Biochemist: The starting design is a nanobody against an archaeal Nudix hydrolase domain-containing protein.

Target: MEEMLDVVNENDEVLRQASRKEAEAKGLLYRASHVFVFFDGRIIVEKRSQEKSKRPGHYSIVGETVQAGENFEHAARRGVHEETGLMAENLRLLRKIIIHDEKEKDNMVSSVFMCQGTGTIKKQDSEVEEILFMGEKEIEEFIKKEKKITPAFIAAFNVYKEAKND

Nanobody: QVQLVESGGGLVQAGGSLRLSCGASGTGINVNQMGWYRQASGKQRELVASILRTGFTTYADSVKGRFTISRDNAKNTVYLQMNSLKPEDTAVYYCKAYATPSRIVSGYWGQGTQVTVSS

Co-folded model of the target and the binder:
Amino acid sequence: MEEMLDVVNENDEVLRQASRKEAEAKGLLYRASHVFVFFDGRIIVEKRSQEKSKRPGHYSIVGETVQAGENFEHAARRGVHEETGLMAENLRLLRKIIIHDEKEKDNMVSSVFMCQGTGTIKKQDSEVEEILFMGEKEIEEFIKKEKKITPAFIAAFNVYKEAKND
Amino acid sequence: QVQLVESGGGLVQAGGSLRLSCGASGTGINVNQMGWYRQASGKQRELVASILRTGFTTYADSVKGRFTISRDNAKNTVYLQMNSLKPEDTAVYYCKAYATPSRIVSGYWGQGTQVTVSS
């Protein structure tokens, strides 16, 4: 089944729908959700599968493309469950941002959330090579030294740090 | 299923050194992240150091420069070299590992080993 996305402008107004294939080929601006999932008091960080077409083997937080007609919150919950097997509890929106990955021609309006993950972690091997558990200080050190970090992770983490200081 | 066996704790004078080790075992395990935590009497358990399969390390500020974490991936074993020990390092030290004995990712704790630093 072809995945359909909502293509938006920079004010997050839906312009039309497009296939995932078209959005990737043209670098269209689409919607995504990124989630800081807390489990065992630490944030879930994922190493992307080597089979991913974009940013293989890069580290990120849980991220999910919003499907056409889906809202950001529903995509966030679905992404947490699909990638980790966890249920997202106390899901809270931190901020909406725009992320441009010029290297991959990957452009998104992203809602950044945080939540508590409950249940048993079940790794989605086709999407995730490794699941890691990091506190805020560990993430700060990791982003400074690790070269394979997605732009979305960096941008989302800046949102997280700003929200925590407010 | 997954078992962590700790060793190397004990009593030592301030300024001394100890080396902790923790081996993870189990059928078909894949250990990705290991670390050391400690809990002093009347306090909450805190992270001391962590190490990823890749060798990337993180340390609590209170132990930087004095403690070194390392691992042997072939043996699924993590080590903590503790130098220049201080009385405030006195605690029960716990090994923690995240492992996937199947598709399920779970955290596992050791039973803990006492480290006592006398003045």

Numbering runs sequentially along each chain, without an antibody scheme. How does the nanobody sit?

Structural biologist: Every structure and binding change here is a computational prediction, not an observation. CDR1 meets the target's Glu130 to Phe133 strand. CDR2 reaches from that strand to a helix bearing Glu138, Glu141, Phe142 and Lys145. CDR3 pairs its backbone with target Ile121 and Lys123 and also contacts Asp40. In the framework, Tyr37 hydrogen-bonds to target Arg42, and Asp61 forms a salt bridge with target Lys137.

Biochemist: We compare each mutant with the working design, the best so far. What do the nanobody replacements T58I and R103F do?

Structural biologist: They are predicted to impair binding severely. Thr58 rested against target Glu138, and Arg103 made a backbone hydrogen bond with target Lys123. Greasy groups may suit these charged surroundings poorly, but the mutant has no reliable placement to examine.

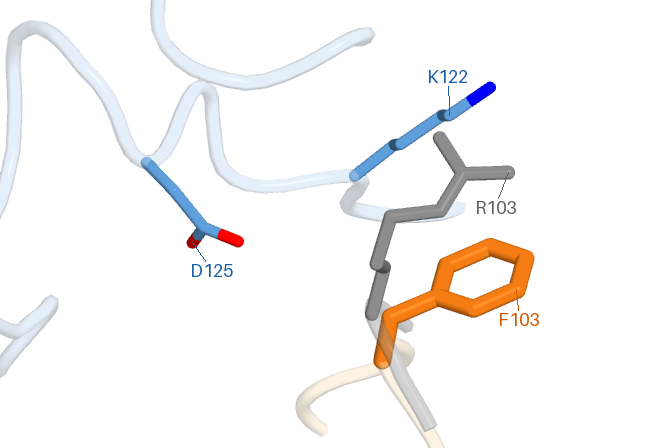
R103F near target Lys122 and Asp125, with the old side chain gray, the new one orange and target residues blue. In every panel, a dashed line is a polar contact in that particular model; some don't hold up in repeat predictions, and the text doesn't count them.

Biochemist: And Y98L with V105H?

Structural biologist: The predicted effect is strongly negative, with the docking again uncertain. Tyr98 hydrogen-bonded to target Asp40 and touched Phe133, while Val105 nestled against target Ile121 and Phe133. Leucine cannot make that hydrogen bond, and histidine may be too bulky or polar for the valine's place.

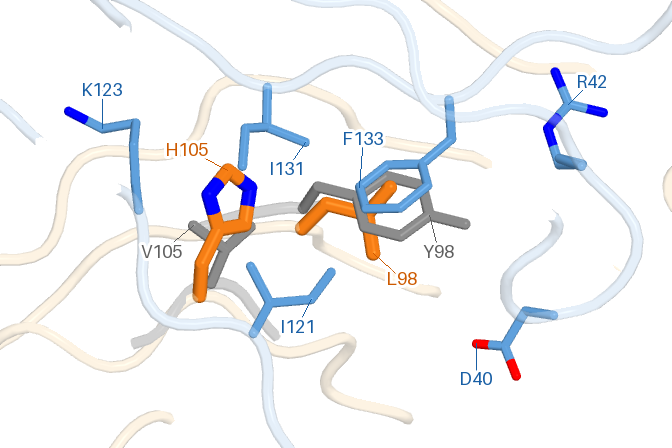
Y98L and V105H with target Asp40, Ile121 and Phe133.

Biochemist: What about F56Y and R103Q?

Structural biologist: This pair is predicted to impair binding. Phe56 lay against target Glu141, Phe142 and Lys145; tyrosine leaves Glu141 and hydrogen-bonds to Glu146. Gln103 keeps the backbone bond, touches target Lys122 and hydrogen-bonds to Asp125. Those added contacts leave the decline unexplained.

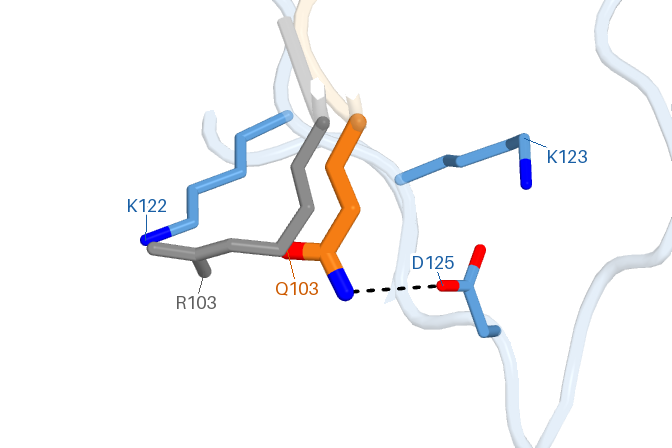
R103Q beside target Lys122, Lys123 and Asp125.

Biochemist: How do L52E and I104V fare?

Structural biologist: Predicted binding is greatly impaired, and no trustworthy arrangement emerges. Leu52 touched target Leu132, and Ile104 touched target Thr120. Putting a charge against a leucine seems costlier than trimming a methyl group, though the replacements aren't separated.

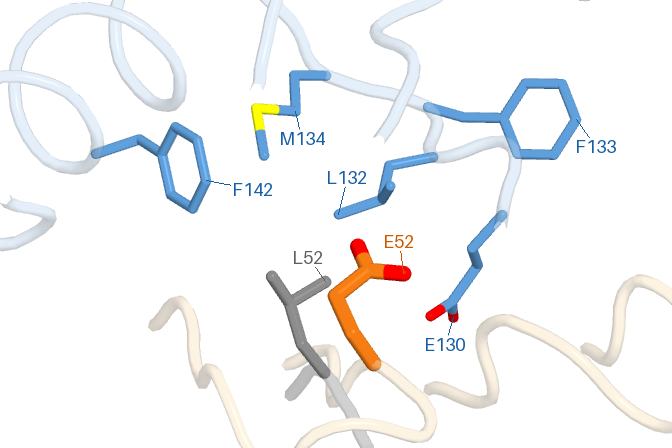
L52E near target Glu130, Leu132 and Phe142.

Biochemist: And F56L with I104V?

Structural biologist: The predicted effect is negative. Val104 still meets target Thr120. Leu56 keeps target Phe142 and Lys145 but loses Glu141, while the backbone of nanobody Thr57 gains a hydrogen bond to Lys145. Leucine may cover the helix less well than a flat ring.

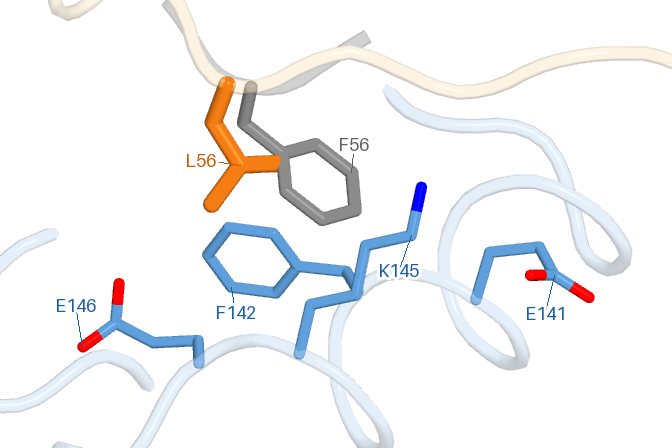
F56L with target Glu141, Phe142 and Lys145.

Biochemist: What happens with T58S and T100E?

Structural biologist: They are predicted to improve binding, and both enter the working design. Where Thr58 leaned on target Glu138, serine hydrogen-bonds to Glu141. Thr100 had no lasting contact, whereas glutamate forms a salt bridge with target Lys123. Either could contribute.

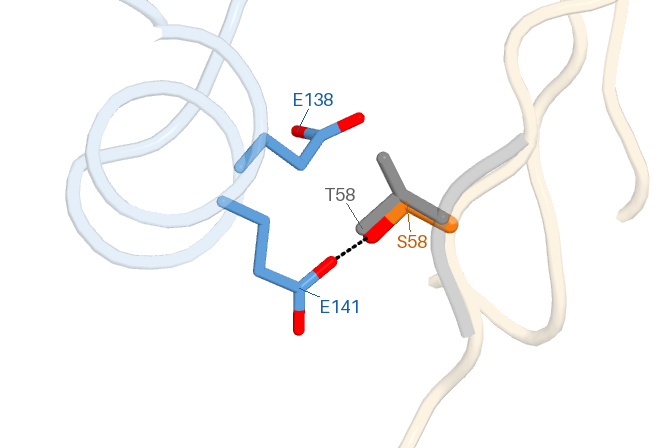
T58S beside target Glu138 and Glu141.

Biochemist: On that background, what of S50N and F56Q?

Structural biologist: The predicted effect is sharply negative, and the model cannot place the nanobody with confidence. Ser50 hydrogen-bonded to target Glu138. Asparagine needs more room there, and glutamine removes the ring that met target Phe142, so both are plausible causes.

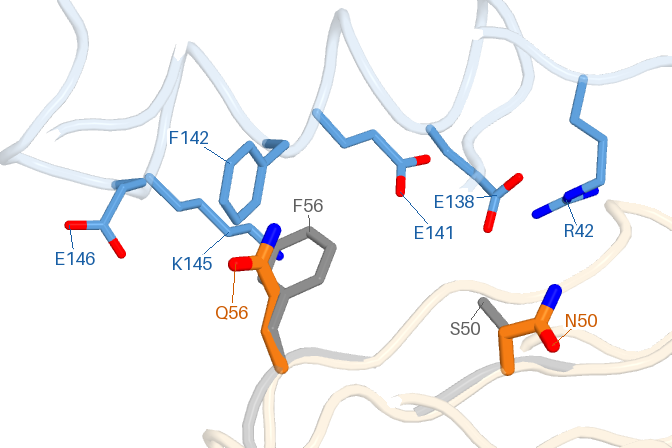
S50N and F56Q, laid onto the earlier design's pose, near target Glu138, Phe142 and Lys145.

Biochemist: And R53L with R103T?

Structural biologist: Together they are predicted to impair binding. Arg53 only grazes target Glu130 in the working design, and leucine makes no stable contact. Thr103 retains the backbone bond to target Lys123. With so little contact changed, the loss of positive charge near an acidic surface may be responsible.

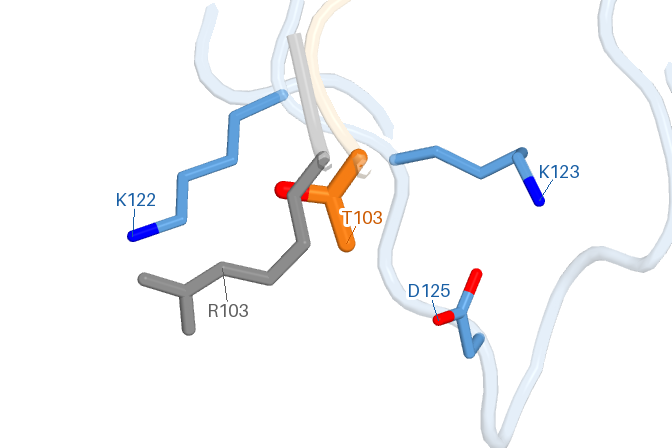
R103T with target Lys122, Lys123 and Asp125.

Biochemist: What do N32M and T57F give?

Structural biologist: A strongly negative predicted effect. Asn32 lay against target Glu130 and hydrogen-bonded to the Ile131 backbone; methionine merely brushes target Lys123 and Ile131. Thr57 had no regular partner, and phenylalanine only skims target Glu141. Both larger side chains seem to find little to hold.

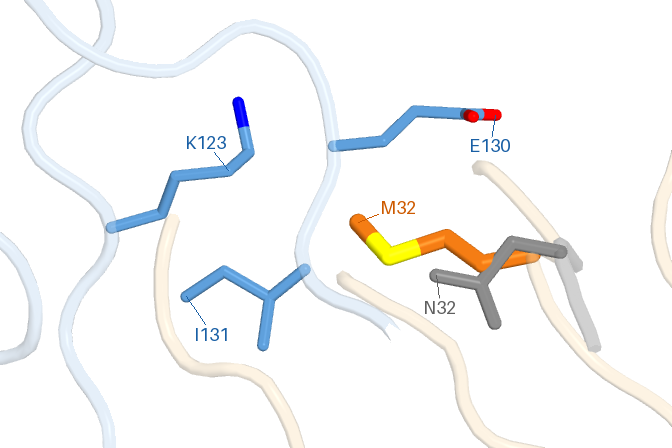
N32M near target Lys123, Glu130 and Ile131.

Biochemist: How about F56Y paired with S58N?

Structural biologist: That is predicted to impair binding substantially. Tyr56 touches target Phe142 and Lys145 but not Glu141. Asn58 rests against target Glu138, giving up serine's hydrogen bond to Glu141. Both positions thus release the same glutamate, which may loosen the hold on the helix.

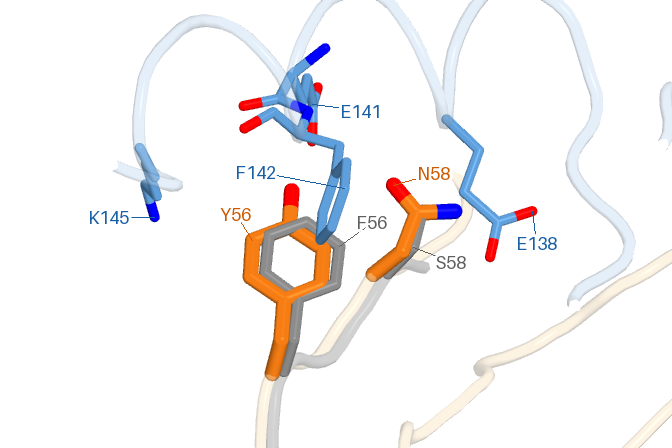
F56Y and S58N with target Glu138, Glu141, Phe142 and Lys145.

Biochemist: And S50N with Y98F?

Structural biologist: Here the predicted effect is negative. Asn50 preserves the hydrogen bond to target Glu138, and nanobody Ser58 switches its own from Glu141 to Glu138. Phe98 still touches target Phe133, as nanobody Gln33 now does, but lacks the hydroxyl that bonded to target Asp40. That loss is a plausible cost, though it isn't isolated.

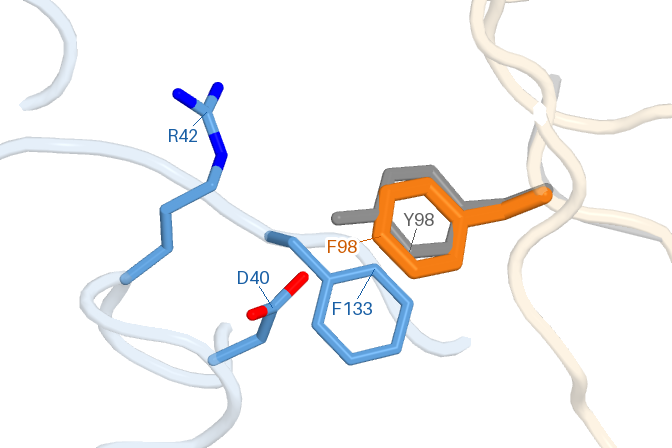
Y98F near target Asp40, Arg42 and Phe133.

Biochemist: What about T54S and S58T?

Structural biologist: Predicted binding is essentially unchanged, so the working design stays. Ser54 loses threonine's faint touch on target Tyr59. Thr58 returns to target Glu138, without the Glu141 hydrogen bond. This hints that Glu100 supplied much of the earlier gain, unless T54S masks a loss.

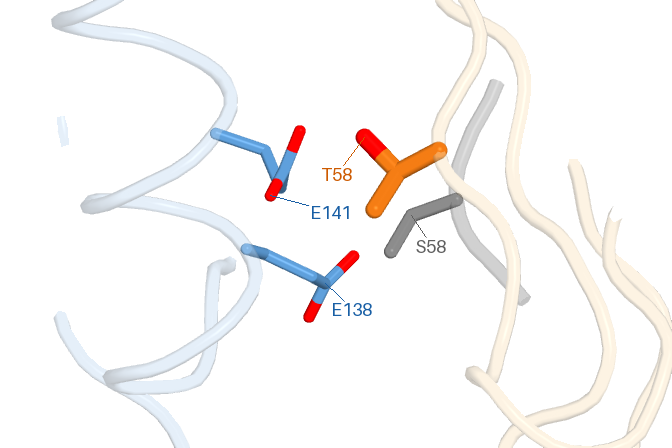
S58T beside target Glu138 and Glu141.

Biochemist: And T57V with K96R?

Structural biologist: The predicted effect is neutral, and neither is kept. Position 57 has no persistent contact before or after. Arg96 maintains lysine's salt bridge with target Asp40, suggesting that either positive side chain serves.

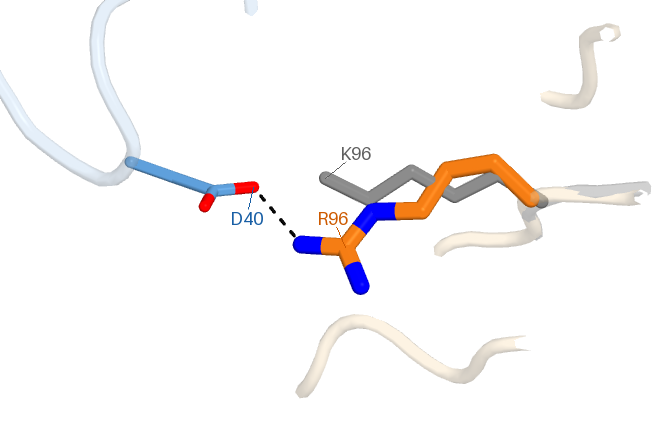
K96R with target Asp40.

Biochemist: What does N32P do alone?

Structural biologist: It is predicted to improve binding and joins the working design. Proline keeps the contact with target Glu130 but drops the hydrogen bond to Ile131, so that bond appears dispensable. The contacts don't explain the gain; proline might stiffen CDR1 in a suitable shape.

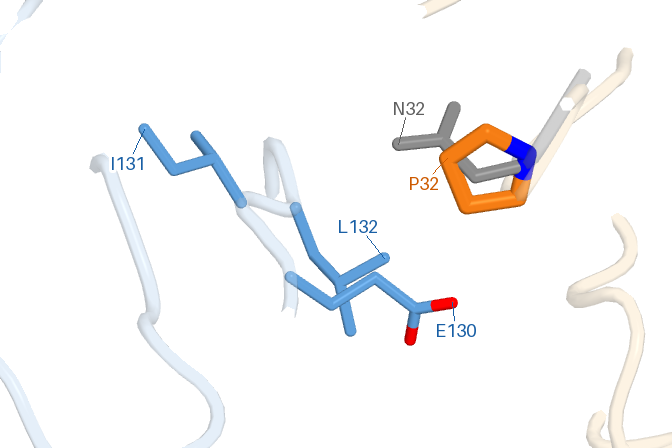
N32P beside target Glu130, Ile131 and Leu132.

Biochemist: And S58E with Y98F?

Structural biologist: They are predicted to impair binding severely. Glu58 still touches target Glu138, but serine's hydrogen bond to Glu141 gives way to adjacent negative charges. Phe98 keeps target Phe133 and loses Asp40. Salt bridges from nanobody Lys64 to Glu141 and Lys96 to Asp40 also disappear. Repulsion probably compounds the missing hydroxyl.

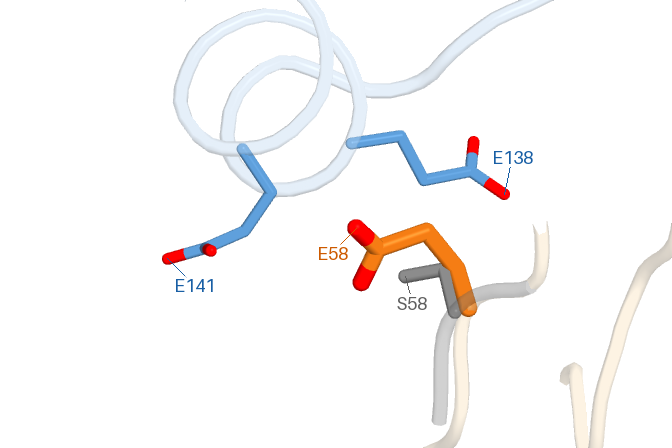
S58E near target Glu138 and Glu141.

Biochemist: What about N30S and P101I?

Structural biologist: The predicted effect is positive, and both are carried forward. Asn30 only glanced off target Glu130, and serine has no steady contact; position 101 has none in either form. Nanobody Gln33 now leans on target Phe133, while Glu100 approaches the like-charged target Asp125. The loops may settle differently, but the contacts offer no clear explanation.

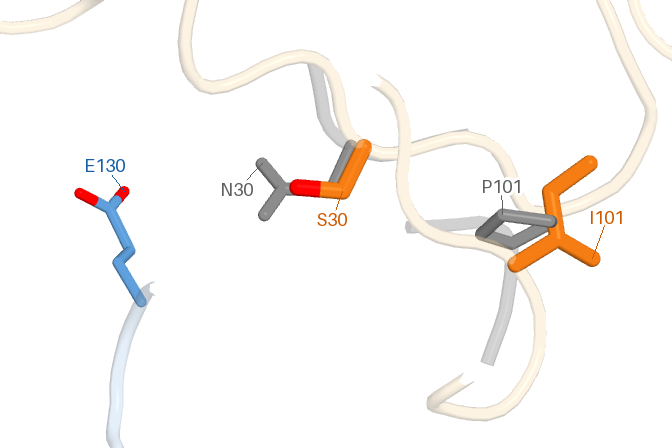
N30S and P101I, with target Glu130.

Biochemist: Which design comes out best overall?

Structural biologist: That last mutant, carrying N30S, N32P, T58S, T100E and P101I. Its predicted binding is greatly improved over the start, and its interface is modelled with confidence.

Final nanobody: QVQLVESGGGLVQAGGSLRLSCGASGTGISVPQMGWYRQASGKQRELVASILRTGFTSYADSVKGRFTISRDNAKNTVYLQMNSLKPEDTAVYYCKAYAEISRIVSGYWGQGTQVTVSS

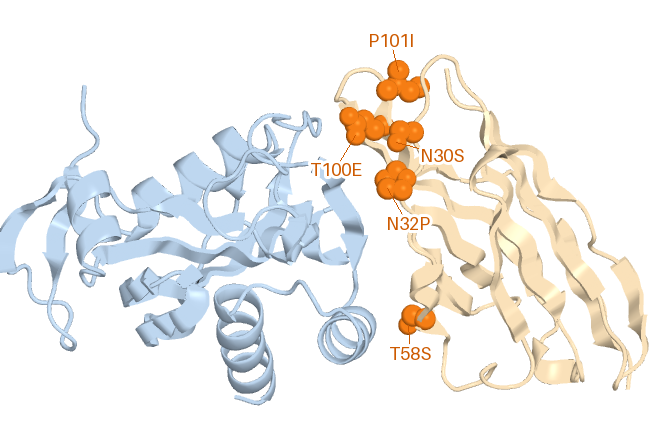
The final complex, with the target pale blue, the nanobody pale orange and side chains that differ from the start as orange spheres.

Biochemist: So what does this target want from a binder?

Structural biologist: The predictions favor nonpolar contacts surrounded by matched polar groups, although paired replacements leave most individual contributions uncertain. Nanobody Leu52 covers target Leu132 and Phe142, Phe56 lies against the helix, and Val105 meets target Ile121 and Phe133. Tyr98 offers a ring to Phe133 and a hydroxyl to Asp40, and the CDR3 backbone pairs with the target at positions 103 and 105.

Around these, the predictions favor lysine or arginine at 96 for target Asp40, glutamate at 100 for target Lys123, and arginines retained at 53 and 103. Small hydroxyl side chains suit 50 and 58, beside the helix glutamates. Proline is favored at 32, as is Ser30 together with Ile101.

They argue against negative charge at 52 or 58, bulkier side chains at 50, 58 or 105, and losing either Phe56 or the Tyr98 hydroxyl.